Side-chain replacements in a nanobody directed at 5-formyltetrahydrofolate cyclo-ligase

The starting design is a 121-residue nanobody modelled against 5-formyltetrahydrofolate cyclo-ligase from Pseudomonadota, which it touches with all three CDR loops and part of its framework. All structures are computed, and each effect reflects a prediction of how well the chains fit, not a measurement.

Target: SETRPDLVVCPLLAFDAKGHRLGQGGGYYDRTLHQLRLEGPIIAIGLAFAEQEVEALPADDLDQRLDGILTETGYRAFS

Starting nanobody: QVQLVESGGGLVQAGGSLRLSCAASGFTGILLIAHWYRQAPGKEREWVAAIIILDGRTHYADSVKGRFTISRDNAKNTVYLQMNSLKPEDTAVYYCNVKELVGIAETEDYWGQGTQVTVSS

Computed backbone of the complex, before any changes:
């Protein structure tokens, strides 16, 4: 991309292997990431404990996915 | 305290190559993303390239895509910029910038002092 990517760190309540997350704001963070991504590339890295991974979270076309997750066990990039 | 030291700049003929290094020391947290910027005399600082330090994914400004490669060596805490097919328009002071995770969802940005690259025609 011709635009500098910014990186944001996202705390969360839960995440899944596809990079979906559950935050406290009932979609607030998805709206914030969406707005930022309209302005340029945003790399979203979740912060969580490994125990916060769940099998699947509901998602729709407007949900903003994480690019990776950082836990006490290490870092994992989502594809 | 975090310090970033750039090196590898110099004078080179058009069409030549240089490799810049940015060595990081003094950090206590996790390094997240690194950038190279450049600033030519009389111009605003412009972004050149980025690497996500954690996974190695890279991003480039259109003006350098295909000619420059950003990379990292996490064992040495060093980020590199390989610059090939250099043009006089690439003449600038090159700066590295690194973002560190310093607390719960808190980050800090650090800048090096810069290294001069001069490309003669």
């Amino acid at each position: 991309s011709e635009t500098r990517p910014d990186l944001v760190v996202c705390p969360l309540l839960a995440f899944d292997a596809k990079g979906h997350r559950l935050g406290q704001g009932g979609g607030y963070y998805d709206r914030t990431l969406h707005q930022l991504r309209l302005e340029g590339p945003i790399i979203a890295i979740g912060l969580a404990f490994a125990e916060q991974e769940v099998e699947a979270l509901p998602a729709d076309d407007l949900d903003q996915r994480l690019d990776g997750i950082l836990t006490e066990t290490g870092y994992r990039a989502f594809s | 305290q975090v310090q970033l030291v750039e090196s590898g700049g110099g004078l080179v003929q058009a069409g030549g190559s240089l490799r810049l290094s940015c060595a990081a020391s003094g950090f206590t947290g996790i390094l997240l993303i690194a950038h190279w910027y450049r600033q030519a005399p009389g111009k605003e600082r412009e972004w050149v390239a980025a690497i996500i330090i954690l996974d190695g994914r890279t991003h480039y400004a259109d003006s350098v895509k295909g000619r420059f490669t950003i990379s990292r060596d996490n064992a040495k805490n060093t980020v590199y910029l390989q610059m090939n097919s250099l043009k006089p328009e690439d003449t600038a002071v090159y700066y590295c910038n690194v973002k560190e995770l310093v607390g719960i969802a808190e980050t800090e940005d650090y800048w090096g002092q810069g290294t001069q690259v001069t490309v003669s025609s």

Numbering is sequential along each chain, not by an antibody scheme. The nanobody's His35, Tyr37, Trp47, Ala50 and His59 gather around the target's N-terminal loop, Thr3 to Pro5. CDR1 also covers target strand residues Leu7 and Leu70, CDR2 meets target Ile43, Tyr75 and Ala77, and CDR3 reaches target Val9 and Pro11. Every replacement is in the nanobody, and each mutant is made from and compared with the best design so far.

The first mutant combines Leu54Met and Asp55Tyr in CDR2. Both original residues lie against target Tyr75, and Asp55 also hydrogen-bonds to it and touches target Ala77. The result is a large predicted loss, with no reliable binding arrangement. A bulky ring may fit poorly in place of the short aspartate, but the two effects cannot be separated.

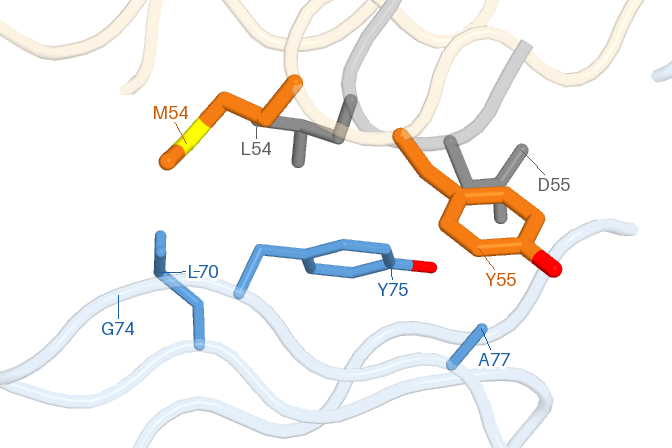
Asp55Tyr and Leu54Met beside target Leu70, Tyr75 and Ala77, with old side chains gray, new ones orange and target residues blue. Here and below, any dashes link polar atoms that lie close in one sampled model; the text follows the consensus of the predictions, so the two can differ.

Leu32Tyr, Asp55Glu, Leu101Asn and Thr107Ala come next. Leu32 rests on target Leu7, Asp55 bonds to target Tyr75, and Leu101 covers target Val9, which Thr107 only grazes. Predicted affinity falls sharply, and the nanobody cannot be placed with confidence. Putting polar groups against a hydrophobic strand is one plausible cause.

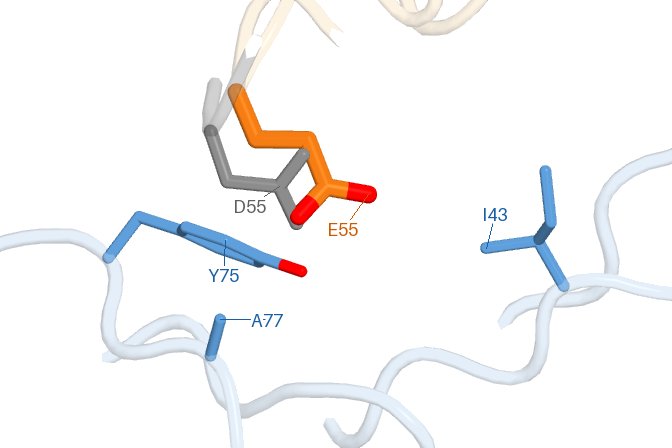
Asp55Glu with target Ile43, Tyr75 and Ala77.

Ile33Phe in CDR1 is paired with Ile104Tyr in CDR3. Ile33 touches target Leu7, while Ile104 has no stable partner. Predicted affinity is essentially unchanged. Phe33 spreads over target Pro5, Asp6, Leu7 and Ile43, and Tyr104 reaches target Pro11 and Leu47, so wider contact does not guarantee a benefit.

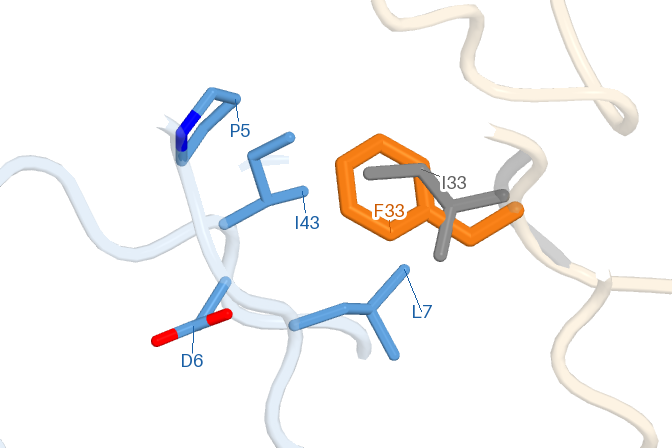
Ile33Phe with target Pro5, Asp6, Leu7 and Ile43.

Ile33Phe is then made alone, again replacing the isoleucine on target Leu7. It is expected to reduce affinity greatly. The nanobody shifts, and the ring meets target Pro5, Asp6 and Leu7 but misses Ile43. Tyr104 may have steadied the previous mutant by holding another part of the surface.

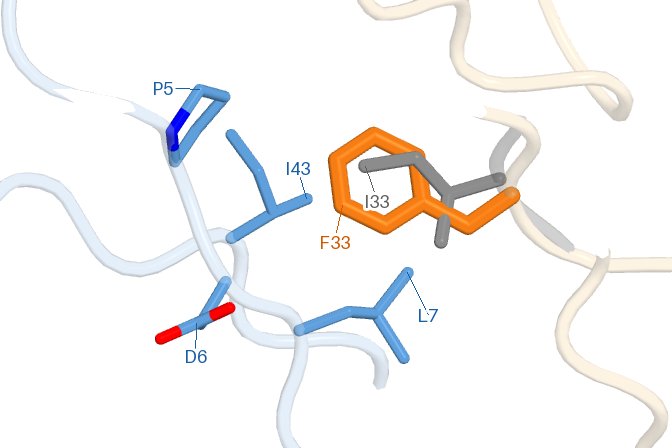
The single replacement Ile33Phe near target Pro5, Asp6, Leu7 and Ile43.

His59Phe alters a CDR2 residue lying on target Pro5. The predicted effect is neutral. Phenylalanine keeps that contact, suggesting that either ring can cover the proline, while the nanobody's Asp55 loses touch with target Ala77.

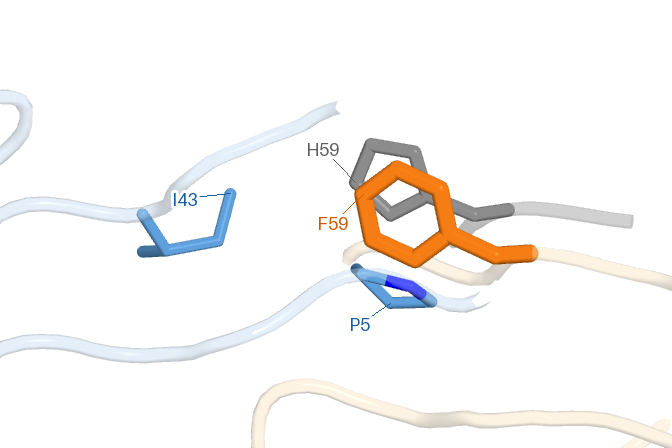
His59Phe with target Pro5 and Ile43.

Another mutant joins His35Tyr, His59Phe, Ile104Tyr and Ala105Thr. His35 contacts target Arg4 and Pro5, His59 shares that proline, Ile104 lacks a steady contact, and Ala105 touches target Pro11. The combination gives a predicted gain and becomes the best design so far. Tyr35 adds a hydrogen bond to the target's Pro5 backbone, and Phe59 stays on Pro5. Tyr104 covers target Pro11 and Leu47, Thr105 extends to target Val9, and the nanobody's Arg57 forms a salt bridge with target Asp67. Fuller coverage at both ends of the site may be responsible, though no single replacement can be credited.

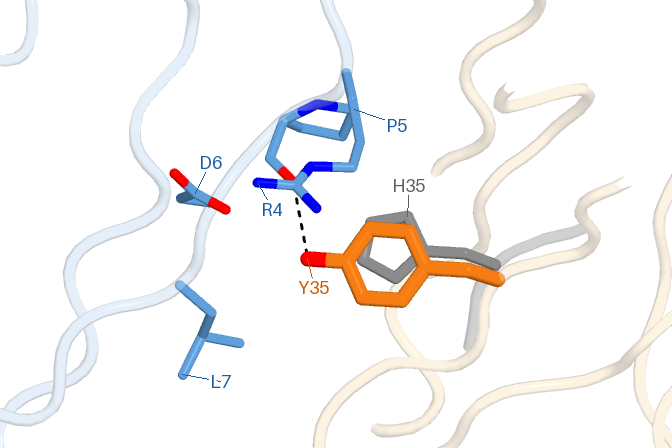
His35Tyr with target Arg4, Pro5, Asp6 and Leu7.

On this new background, Tyr35His and Thr105Val change the residue bonded to the target's Pro5 backbone and the one on target Val9 and Pro11. Predicted affinity holds about level, and neither is adopted. His35 keeps its packing without the hydrogen bond, while Val105 adds target Leu47. Either the bond matters little here or the added hydrophobic contact offsets its loss.

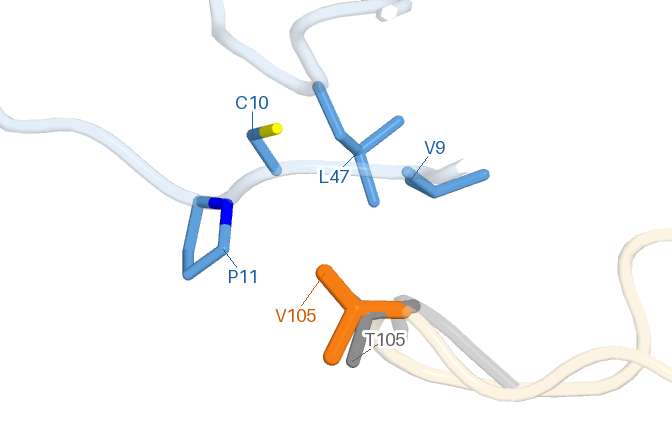
Thr105Val with target Val9, Cys10, Pro11 and Leu47.

Leu32Arg, Phe59Val, Tyr104Met and Thr105Asn together alter the residues covering target Leu7, Pro5, Pro11, Leu47 and Val9. A large loss is predicted, and no dependable complex emerges. Removing two rings while bringing a charge and an amide to nonpolar surfaces probably disrupts several contacts at once.

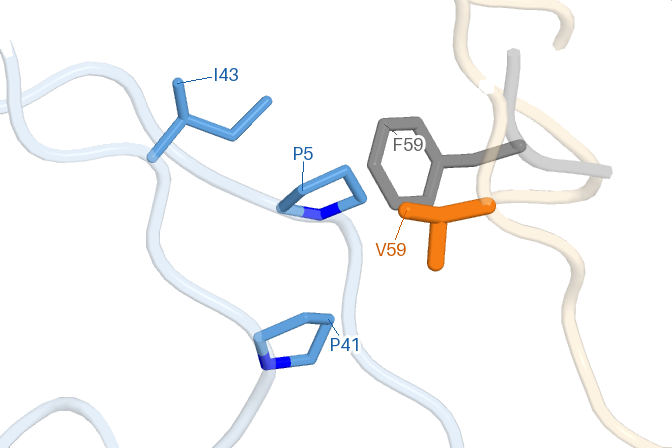
Phe59Val with target Pro5, Pro41 and Ile43.

Ile52Phe replaces a CDR2 residue whose only partner is target Ile43. Predicted affinity rises, and the replacement is carried forward. The ring spans target Leu7, Ile43, Ile45 and Tyr75, apparently filling a hydrophobic patch across the strands that isoleucine leaves partly uncovered. The nanobody's Leu101 also gains target Leu47. The improvement comes despite the loss of the hydrogen bond from Asp55 to target Tyr75.

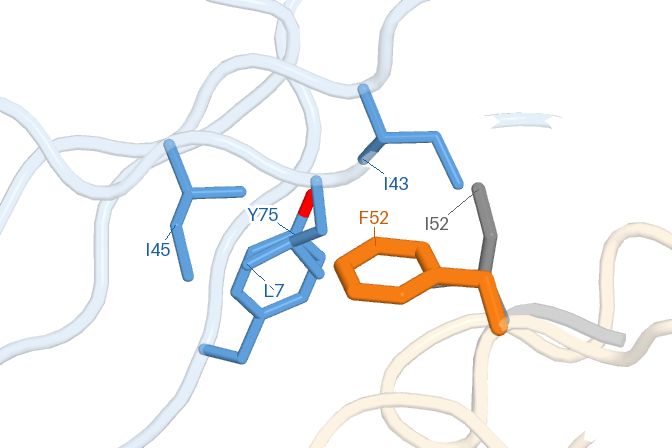
Ile52Phe with target Leu7, Ile43, Ile45 and Tyr75.

Tyr35His, Ala50Pro, Phe52Thr and Asp55Glu follow. Tyr35 and Ala50 contact target Pro5, Phe52 covers the hydrophobic patch, and Asp55 lies against target Tyr75. The set is expected to reduce affinity severely and yields no trustworthy placement. Threonine is probably too small and polar for the patch, and proline may distort the nanobody's strand.

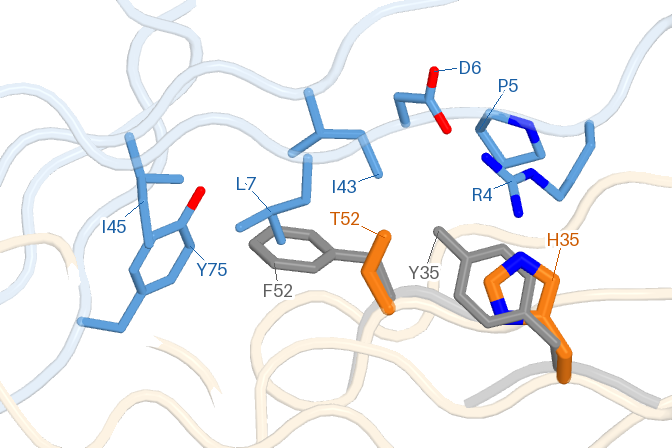
Tyr35His and Phe52Thr, laid onto the earlier design's pose, with target Arg4, Pro5, Leu7, Ile43, Ile45 and Tyr75.

Phe52Ile and Thr105Ala restore two starting residues, in place of the ring on the patch and the threonine on target Val9 and Pro11. Predicted affinity falls. Ile52 keeps only target Ile43, Ala105 keeps only target Pro11, and the Arg57 salt bridge to target Asp67 disappears. Asp55 regains its bond to target Tyr75, which seems not to make up for the reduced packing.

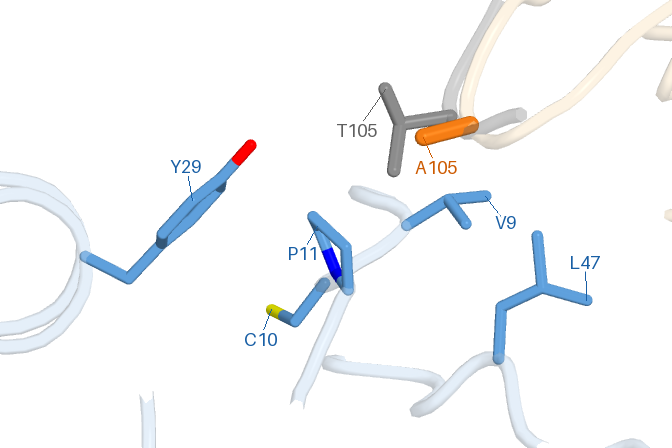
Thr105Ala with target Val9, Cys10, Pro11, Tyr29 and Leu47.

Phe52Leu exchanges the same ring, alongside Lys99Ile at a CDR3 residue that only brushes target Leu7. The pair brings a predicted loss. Leu52 reaches just target Ile43, and Ile99 finds no lasting partner, although Asp55 again bonds to target Tyr75. This is consistent with the patch needing an aromatic ring's breadth, but the second replacement may contribute.

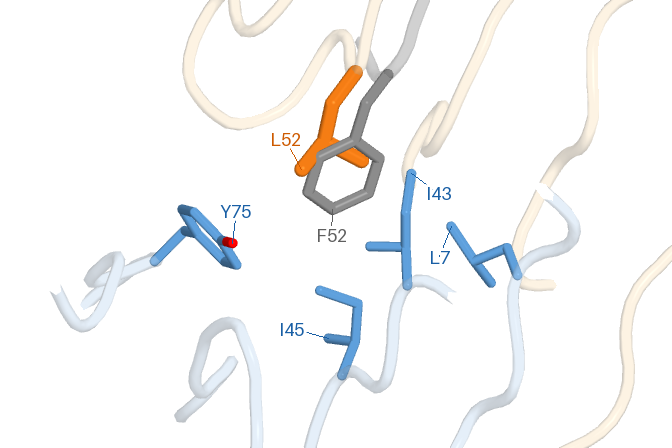
Phe52Leu with target Leu7, Ile43, Ile45 and Tyr75.

Ile33Phe is now combined with Arg57Lys in CDR2. Ile33 sits on target Leu7, and Arg57 pairs with target Asp67. This mutant is expected to enhance affinity and becomes the best design so far. Phe33 covers target Pro5, Leu7 and Ile43, while Lys57 gives up the salt bridge and only skims target Ile43. The nanobody's Lys99 settles on target Leu7, close to the like-charged target Arg4. The rings acquired earlier may help seat Phe33, though its effect is not isolated from that of Lys57.

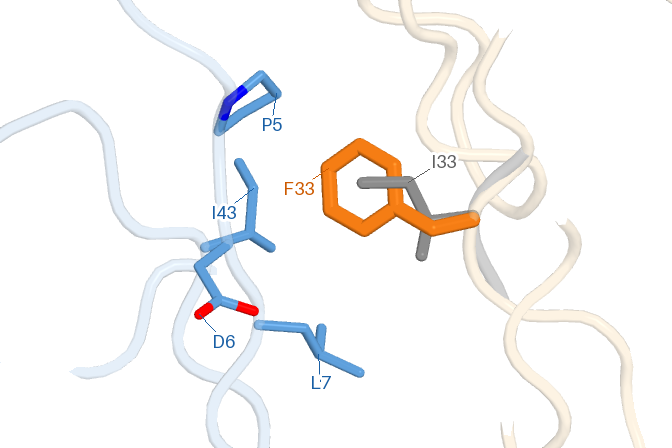
Ile33Phe, made together with Arg57Lys, beside target Pro5, Asp6, Leu7 and Ile43.

Lys99Arg changes that lysine on target Leu7 and near target Arg4. No appreciable change in affinity is predicted, and lysine is retained. Arginine adds a salt bridge to target Asp6 but remains close to Arg4, so continuing repulsion or the cost of shedding water may limit the benefit.

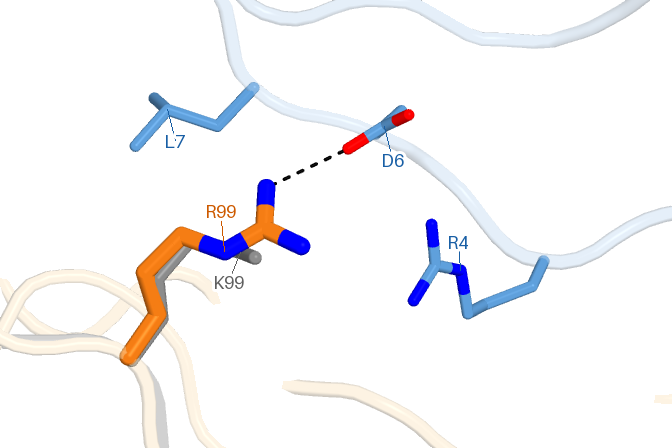
Lys99Arg with target Arg4, Asp6 and Leu7.

Tyr35Val replaces the ring that lies on target Arg4 and Pro5 and bonds to the proline's backbone. The outcome is a predicted loss. Valine makes no steady contact, and the nanobody's Ala50 also leaves target Pro5, although Lys99 gains a salt bridge to target Asp6. Since histidine was tolerated in an earlier combination, reach to this loop probably matters more than the hydrogen bond.

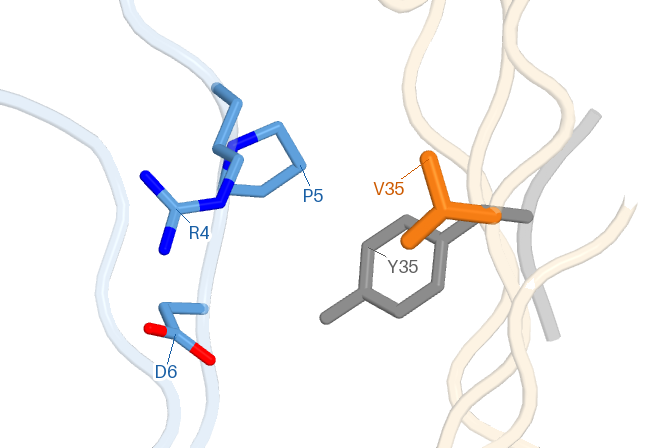
Tyr35Val with target Arg4, Pro5 and Asp6.

Tyr35Trp, Phe52Val, Phe59Arg and Lys99Arg are made together. The three original rings cover target Arg4, Pro5, Leu7, Ile43 and Tyr75, and Lys99 touches target Leu7. Predicted affinity falls steeply, leaving the binding geometry uncertain. Lys99Arg is neutral alone, so suspicion rests on crowding by tryptophan, poor coverage by valine or the new charge at position 59.

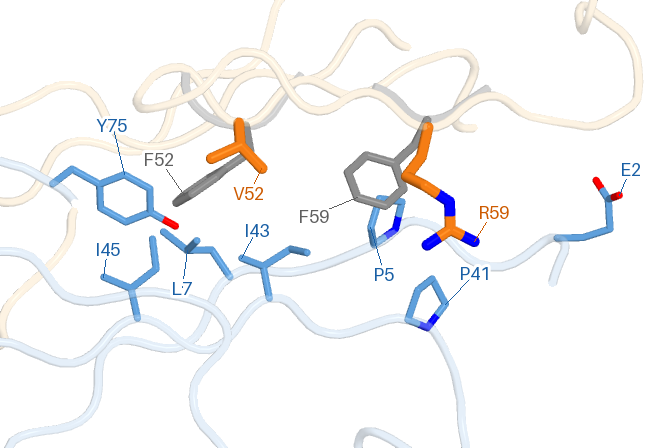
Phe59Arg and Phe52Val with target Glu2, Pro5, Leu7, Pro41, Ile43 and Tyr75.

Asp55Asn and Gly103Gln alter a residue against target Tyr75 and a CDR3 glycine in faint contact with target Leu47. They are expected to reduce affinity. Asn55 stays on Tyr75, Gln103 has no stable partner, and the nanobody's Tyr104 loses a hydrogen bond to the target's Leu12 backbone. Glycine may permit the loop shape that positions Tyr104, but a role for the lost charge cannot be excluded.

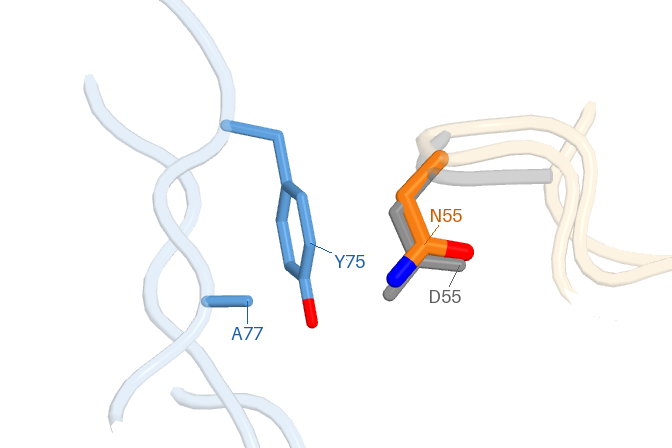
Asp55Asn with target Tyr75 and Ala77.

The best design overall carries Ile33Phe, His35Tyr, Ile52Phe, Arg57Lys, His59Phe, Ile104Tyr and Ala105Thr. Its interface is modelled with confidence, and it shows a large predicted gain over the start.

Final nanobody: QVQLVESGGGLVQAGGSLRLSCAASGFTGILLFAYWYRQAPGKEREWVAAIFILDGKTFYADSVKGRFTISRDNAKNTVYLQMNSLKPEDTAVYYCNVKELVGYTETEDYWGQGTQVTVSS

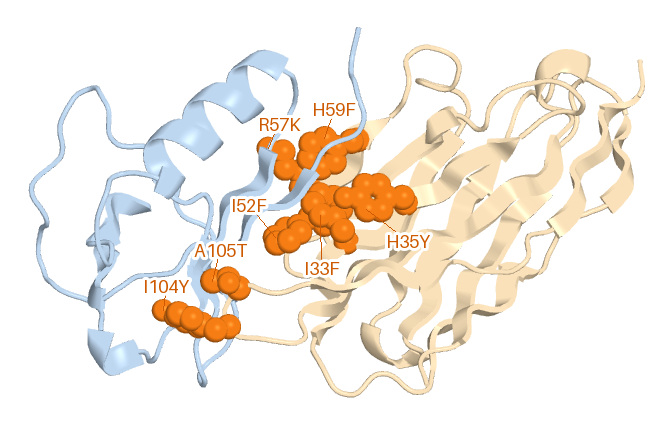
The final complex, with the target pale blue, the nanobody pale orange and side chains that differ from the start as orange spheres.

The predictions favor broad aromatic coverage of the target's N-terminal loop and hydrophobic strands. The clearest preferences are for nanobody Phe52 across target Leu7, Ile43 and Tyr75, and for a ring such as Tyr35 on target Arg4 and Pro5, alongside framework Tyr37 and Trp47. Histidine or phenylalanine serves at position 59, whereas Phe33 is favored only in combination. In CDR3, the favored design places Leu101, Tyr104 and a small branched residue at 105 over target Val9, Pro11 and Leu47.

Salt bridges and individual hydrogen bonds appear less decisive than this packing. The predictions argue against valine at position 35 and smaller side chains at 52. Less certainly, because these changes came only in groups, they also discourage polar or charged residues at 32 and 101 and the replacement of Asp55 or Gly103.